# Fitting a nanobody to a strand and helix surface of DRG39_03275

A surface that mixes strand backbone, hydrophobic side chains and charges poses a chemical problem: a binder must cover the nonpolar groups without stranding the polar ones. The target here, the UPF0235 protein DRG39_03275 from a Deltaproteobacteria bacterium, offers such a surface. All structures and binding outcomes below are computed, and none has experimental support.

Target sequence: MALLRVRVIPKASKQQIIREGDRVKIKLVSPPQDGRANKELKQLLSKRLKIPKSNIKIVSGEHFREKNISIHGLSLEEILERLG

Starting nanobody: QVQLVESGGGSVQAGGSLRLSCAASGSTSSIEVLGWFRQAPGKEREGVAALLRNVFLTYYADSVKGRFTVSLDNAKNTVYLQMNSLKPEDTALYYCAAASSLKGNARSPSHWKYWGQGTQVTVSA

Predicted structure:
């Protein structure tokens, strides 16, 4: 199991994944309310990493912009390559 | 050359906690991955936890997830392993390891270039 530390920026003009220091900044279009940004986050990561959404879980920070994301089914090297 | 020096091992009762430290020195600028392996008596050495130097991506073995936390102080080139809710099956010799890149997976020792001498962790029932 791998853990990815992210900082989420909701209500952005476009989706974007930016490697910034000790975390990955992820810009999402959805608003943060009603879990919409969290749903978009999982969809974006599933598409980028080419793994099922069921292999991606928010394990901490569900209601905060800084989150830890668990990822199953990929090595650290594969995750780094696919995040670009 | 990279040198790894471990500390923090010891004996603890089940349910207890220990914190291991590993100071890295030498030509550390080429190191991209740091981590911890363990070897129990009669078993193969196995990956326990690892992180990238930038700390945004970490690995945990399924047997330790939720109980162990790996972290890095980049200024000190020191990697830590916080071990909580320890169980007798966590008893092992724990090794710090480092690599310039991670080819393959973090569970296998074969791609890790630098190793510490190991520190014993013993968990009593």
């Amino acid at each position: 199991m791998a853990l990815l530390r992210v900082r989420v920026i909701p209500k952005a003009s476009k989706q974007q994944i930016i490697r910034e220091g000790d975390r990955v900044k992820i810009k999402l279009v959805s608003p943060p309310q009603d879990g919409r940004a969290n749903k978009e986050l999982k969809q974006l990561l599933s598409k980028r990493l080419k793994i099922p959404k069921s292999n991606i879980k928010i394990v901490s920070g569900e209601h905060f912009r800084e989150k830890n994301i668990s990822i199953h089914g990929l090595s650290l090297e594969e995750i780094l390559e696919r995040l670009g | 050359q990279v040198q790894l020096v471990e500390s923090g091992g010891g004996s603890v009762q089940a349910g207890g906690s220990l914190r291991l430290s590993c100071a890295a020195s030498g030509s550390t600028s080429s190191i991209e991955v740091l981590g911890w392996f363990r070897q129990a008596p009669g078993k193969e050495r196995e990956g326990v936890a690892a992180l990238l130097r930038n700390v945004f991506l970490t690995y945990y073995a399924d047997s330790v997830k939720g109980r162990f936390t790996v972290s890095l102080d980049n200024a000190k080139n020191t990697v830590y392993l916080q071990m909580n809710s320890l169980k007798p099956e966590d008893t092992a010799l724990y090794y710090c390891a480092a690599a310039s890149s991670l080819k393959g997976n973090a569970r296998s020792p074969s791609h890790w270039k630098y190793w510490g001498q190991g520190t014993q962790v013993t968990v009593s029932a």

Residues are numbered sequentially along each chain, not by an antibody scheme. Initially, the binder's CDR2 loop and adjoining framework lie along the target's first strand, while CDR2 and CDR3 reach the helix bearing target L76, E77, I79 and L80.

## Step 1: V55Q

Binder V55, in CDR2, rests against D22 in a target loop. For V55Q, the model expects binding to rise. Glutamine only grazes target R5 and D22, so the contacts explain little, though an amide may suit these charged neighbors better than a hydrocarbon. The variant becomes the running best.

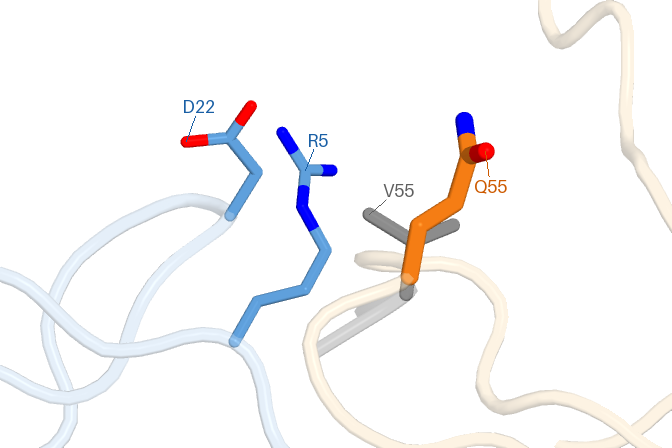
V55Q near target R5 and D22, with the old side chain gray, the new one orange and target residues blue. These views use one predicted model apiece and draw its polar contacts as dashes; a bond that most other predictions lack is treated as absent in the text.

## Step 2: T58S

Binder T58, in CDR2, forms a backbone hydrogen bond with the backbone of target L3. Think of T58S as a predicted upgrade to binding. The bond persists, and binder Y60 gains packing against target M1. Removing threonine's branch may let the strands settle together. S58 is carried forward.

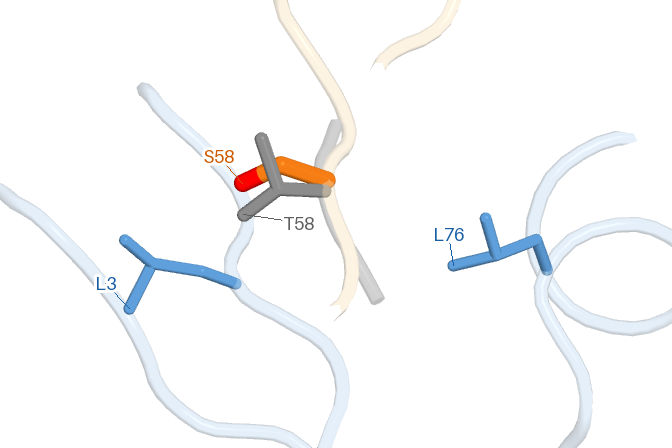
T58S with target L3 and L76.

## Step 3: N54S

Binder N54, in CDR2, lightly brushes target G21 and D22. With N54S applied, predicted binding is sharply reduced, and the model cannot place the binder reliably. Such faint contacts do not explain the loss; asparagine may support the loop's own shape. N54 stays.

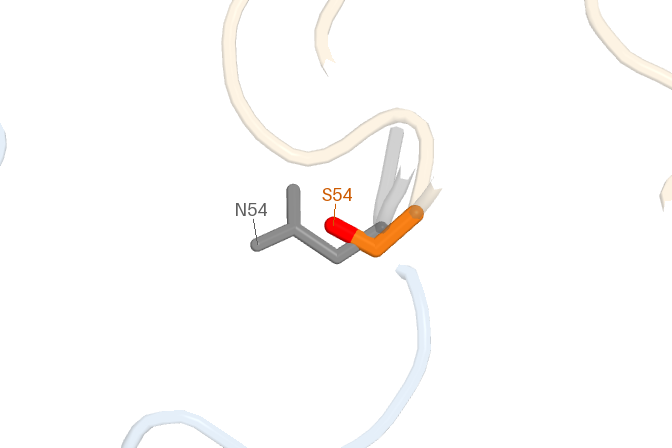
N54S laid onto the earlier design's pose, with no target residue close enough to draw.

## Step 4: K103R

Binder K103, in CDR3, makes marginal contact with target E77. Introducing K103R is predicted to leave binding about the same. Arginine keeps the positive charge and the glancing contact, apparently adding nothing. The running best retains lysine.

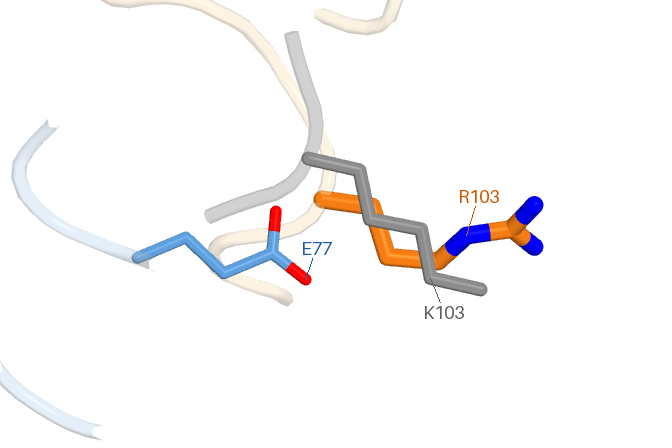
K103R beside target E77.

## Step 5: S58Y

Binder S58 pairs with target L3 through the backbone. For S58Y, the model expects binding to fall steeply. No dependable complex emerges, so the cause is uncertain, but the ring may fit poorly among its present neighbors, including binder Y59. S58 stays.

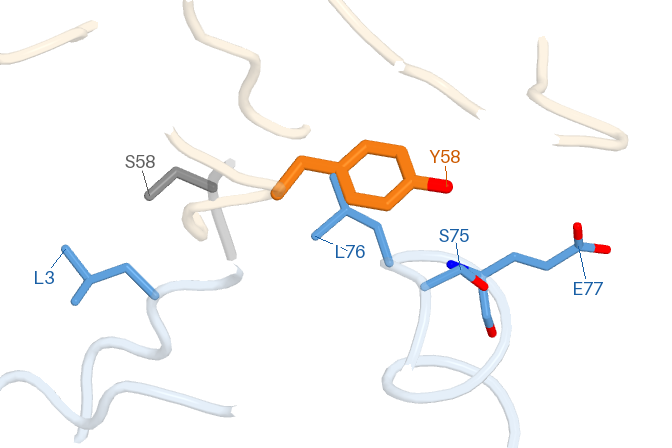
S58Y laid onto the earlier design's pose, with target L3, S75, L76 and E77.

## Step 6: F56D

Binder F56, in CDR2, nestles among target L4, R19, R23, V24 and L80, and its backbone hydrogen-bonds to that of R5. F56D amounts to a major downgrade in predicted binding, leaving no trustworthy arrangement. Despite the nearby arginines, a short carboxylate is probably a poor substitute for a ring covering nonpolar surface. F56 is kept.

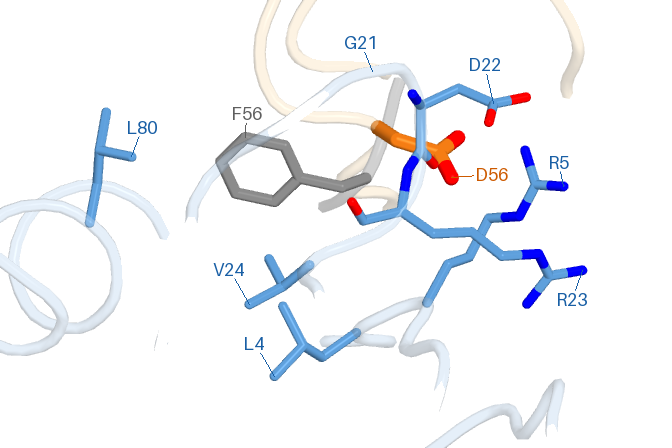
F56D laid onto the earlier design's pose, with target L4, R5, G21, D22, R23, V24 and L80.

## Step 7: K103N

Binder K103 sits at the fringe of the interface, just reaching target E77. With K103N applied, modelled binding is reduced. Asparagine still grazes E77. Since arginine is tolerated, a long, positive side chain may help through attraction to the glutamate, even without close contact. K103 stays.

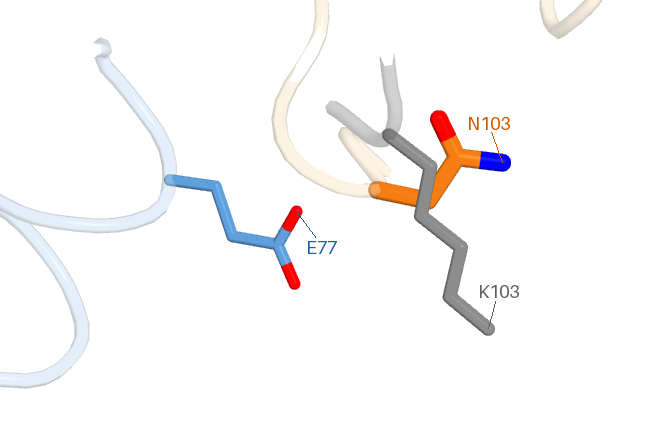
K103N beside target E77.

## Step 8: S58E

Binder S58 meets the target strand through its backbone bond to L3. Introducing S58E is expected to leave binding essentially intact. Glutamate keeps that bond and adds a salt bridge to target R5. The cost of stripping water from both charges may cancel the attraction. The running best keeps serine.

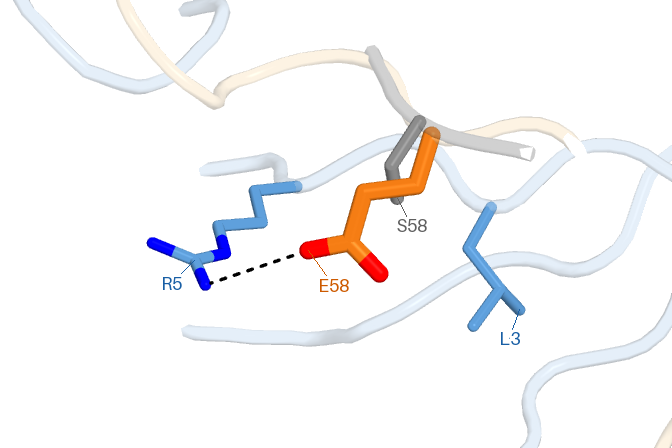
S58E with target L3 and R5.

## Step 9: Y59L

Binder Y59, in CDR2, leans on target M1 and L76. For Y59L, the model expects a large fall in binding and finds no convincing placement. Hydrophobicity alone evidently does not suffice here; leucine's forked shape may be awkward. The replacement is dropped.

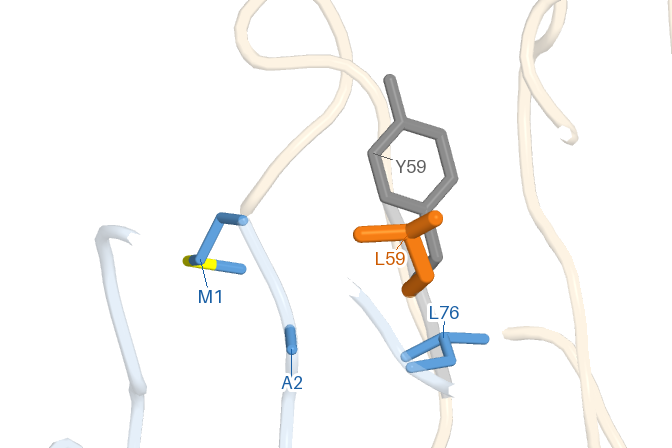
Y59L laid onto the earlier design's pose, with target M1, A2 and L76.

## Step 10: Y59S

The same binder tyrosine, lying against target M1 and L76, now gives way to serine. Think of Y59S as an upgrade to computed binding. Serine touches only L76, and binder L102 loses its contact with target L80. Lost contacts do not explain a gain, but a small side chain may let the strand seat more comfortably. S59 joins the running best.

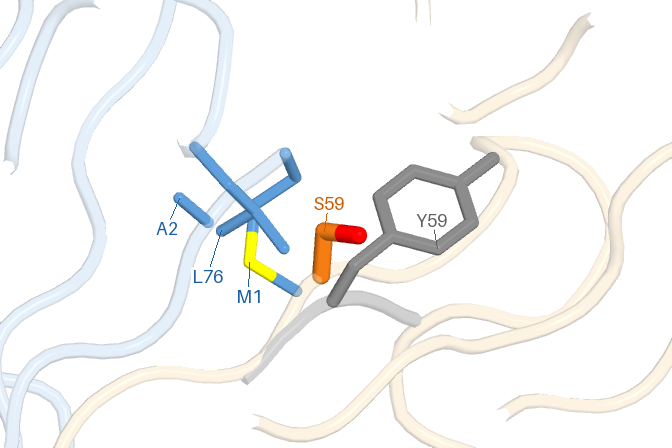
Y59S with target M1, A2 and L76.

## Step 11: L57F

Binder L57, in CDR2, fits between target L4 on the strand and L76, I79 and L80 on the helix. With L57F applied, predicted binding is greatly reduced, and the binder's position becomes uncertain. This hydrophobic recess probably cannot accept a broad, rigid ring. L57 stays.

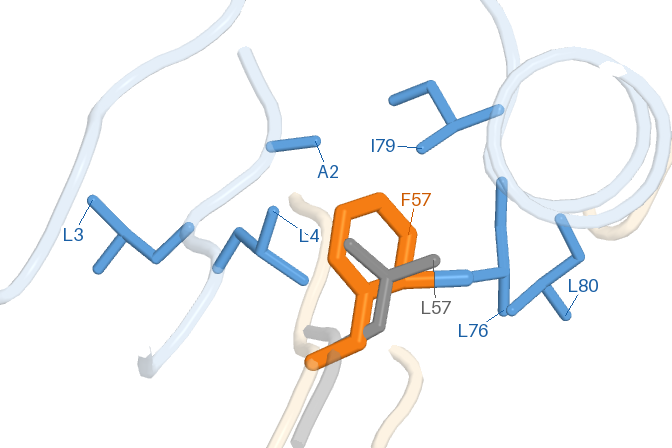
L57F with target A2, L3, L4, L76, I79 and L80.

## Step 12: F56S

In the running best, binder F56 covers target L4, R23, V24 and L80 and bonds to the R5 backbone. Introducing F56S is predicted to lower binding sharply. Serine preserves the backbone bond but otherwise touches only target D22, suggesting that strand pairing cannot compensate for lost hydrophobic packing. F56 remains.

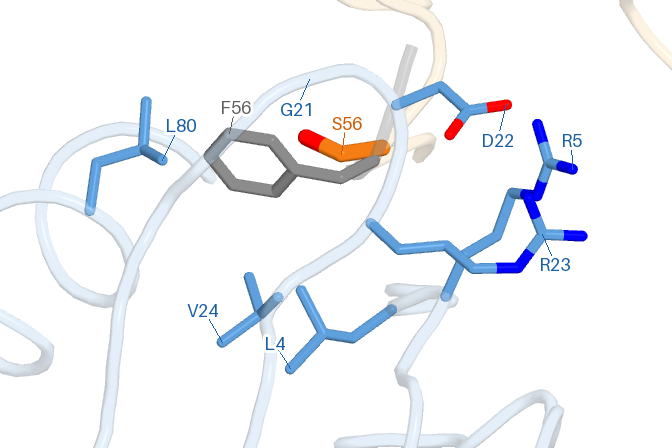
F56S with target L4, R5, G21, D22, R23, V24 and L80.

## Step 13: F56G

Glycine removes the binder F56 side chain that lies on target L4, R23, V24 and L80. For F56G, the model expects binding to fall drastically and yields no credible complex. The likely cause is an unfilled pocket, perhaps compounded by a looser backbone. The running best is unchanged.

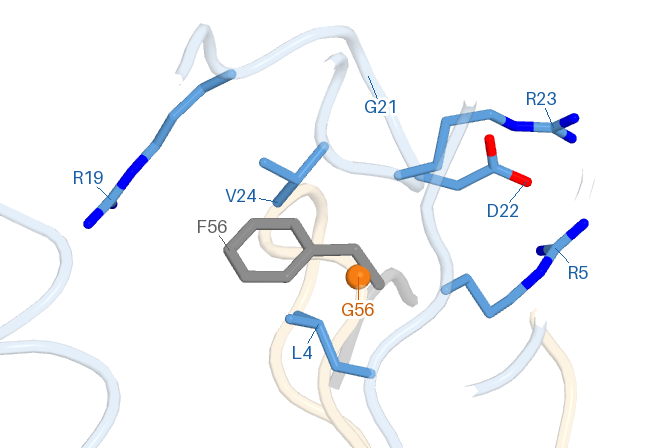
F56G with target L4, R5, R19, G21, D22, R23 and V24.

## Step 14: L57I

Binder L57, which contacts target L4, L76, I79 and L80, is exchanged for its isomer. L57I is a severe downgrade to predicted binding. Isoleucine retains L4, L76 and I79 but misses L80. That difference alone may not explain the drop; together with the phenylalanine result, it suggests a recess selective for leucine's shape. L57 is kept.

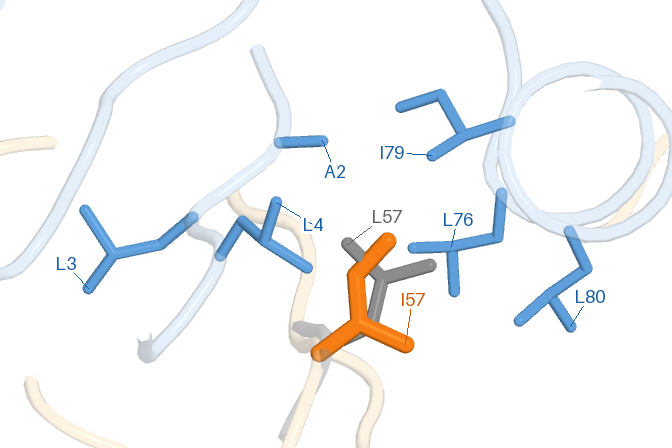
L57I with target A2, L3, L4, L76, I79 and L80.

## Step 15: F56L

The ring of binder F56 spans target L4, R23, V24 and L80. With F56L applied, expected binding is reduced, though less than with aspartate, serine or glycine. Leucine keeps the R5 backbone bond and touches target L4, D22, R23 and V24, but not L80. It seems to supply suitable chemistry with too little reach. F56 stays.

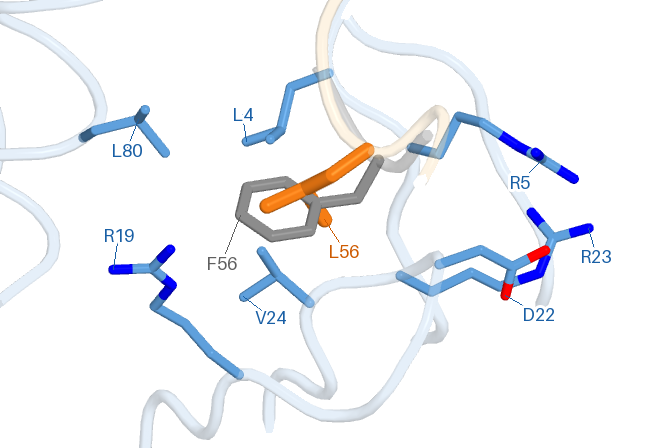
F56L with target L4, R5, R19, D22, R23, V24 and L80.

## Step 16: G104P

Binder G104, in CDR3, hydrogen-bonds through its backbone to target E77. Introducing G104P is predicted to leave binding roughly unchanged. Proline, which has no backbone NH to donate, rests against E77 instead, and this packing may offset the missing bond. Glycine is retained.

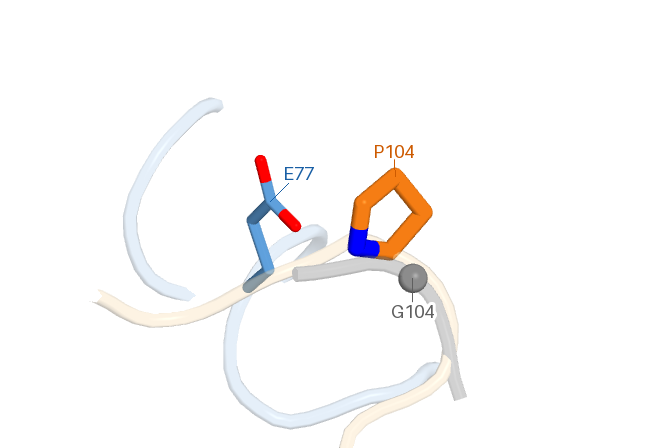
G104P beside target E77.

## Step 17: S58W

Binder S58, now next to S59, holds its backbone bond to target L3. For S58W, the model expects binding to rise. Tryptophan preserves the bond and spreads over target L3, R5 and N68, while binder S59 gains contact with target A2. The indole probably helps by covering the face of the sheet. Tyrosine fared differently, but it was tried beside Y59, so ring type and neighbor cannot be separated. W58 enters the running best.

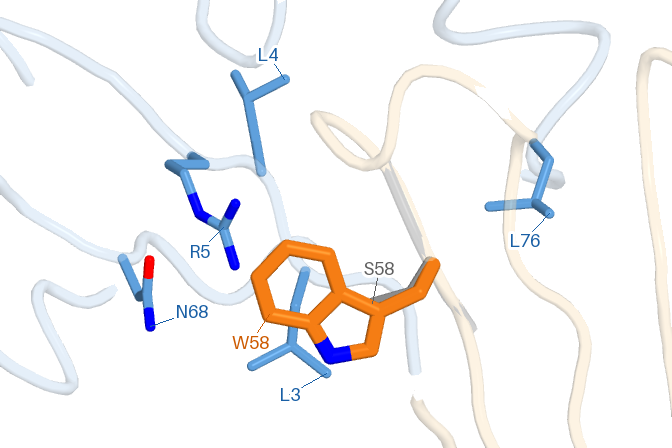
S58W with target L3, L4, R5, N68 and L76.

## Step 18: S59Y

Binder S59 tucks against target A2 and L76, and this replacement restores the original tyrosine. Think of S59Y as a large downgrade to predicted binding, with no reliable fit to the target. Tyrosine is tolerated beside T58 or S58, yet both designs with aromatics at 58 and 59 fare badly. Bulk at both positions may prevent the strand from seating. S59 stays.

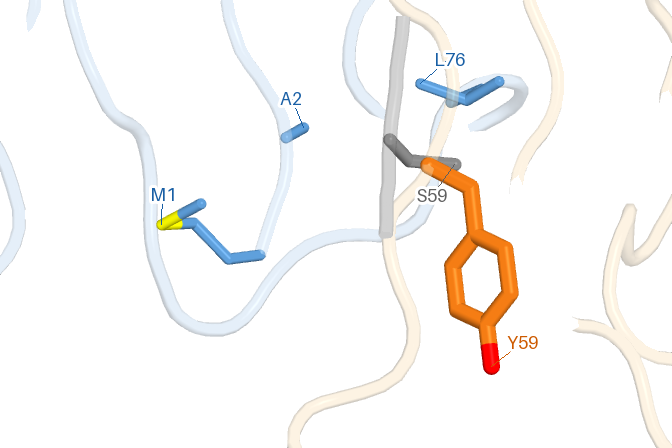
S59Y laid onto the earlier design's pose, with target M1, A2 and L76.

## Step 19: L52I

Binder L52, in CDR2, presses on target L80. With L52I applied, modelled binding is greatly reduced. Isoleucine still reaches L80, but binder W58 loses target N68 and binder S59 loses target A2. Branching nearer the backbone may shift the whole CDR2 segment. L52 is retained.

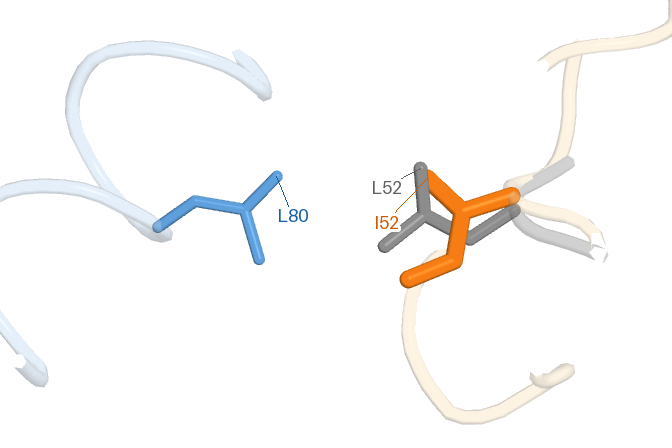
L52I beside target L80.

## The resulting design

The best design overall comes from step 17 and carries V55Q+T58W+Y59S relative to the start. Its predicted binding is far better, and its interface is modelled with confidence.

Final nanobody: QVQLVESGGGSVQAGGSLRLSCAASGSTSSIEVLGWFRQAPGKEREGVAALLRNQFLWSYADSVKGRFTVSLDNAKNTVYLQMNSLKPEDTALYYCAAASSLKGNARSPSHWKYWGQGTQVTVSA

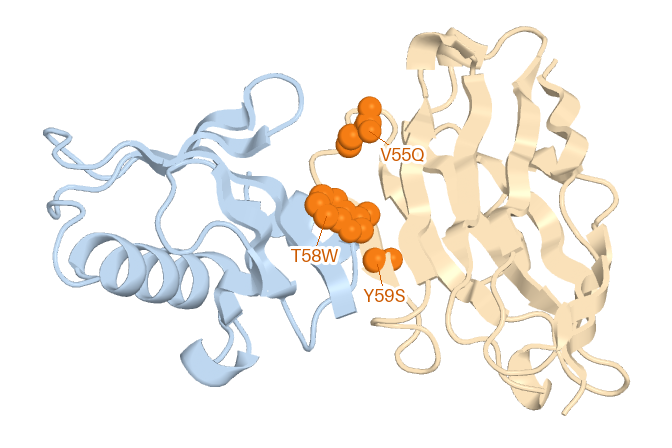
The final complex, with the target pale blue, the binder pale orange and side chains that differ from the start as orange spheres.

## What this target wants

The predictions favor a binder that pairs its backbone at positions 56, 58 and 60 with target R5, L3 and M1, then fills the neighboring hydrophobic surface precisely. Phenylalanine at binder 56 best covers target L4, R23, V24 and L80. Leucine suits binder 57, against target L4, L76 and I79, and binder 52, against target L80. Tryptophan at binder 58 covers the sheet when accompanied by a small serine at 59.

At the binder's periphery, the predictions favor asparagine at 54, glutamine at 55 and a positive residue at 103, while 104 accepts glycine or proline. They weigh against small or polar residues at 56, isoleucine at 52 or 57, phenylalanine at 57, leucine at 59, and aromatics at 58 and 59 together.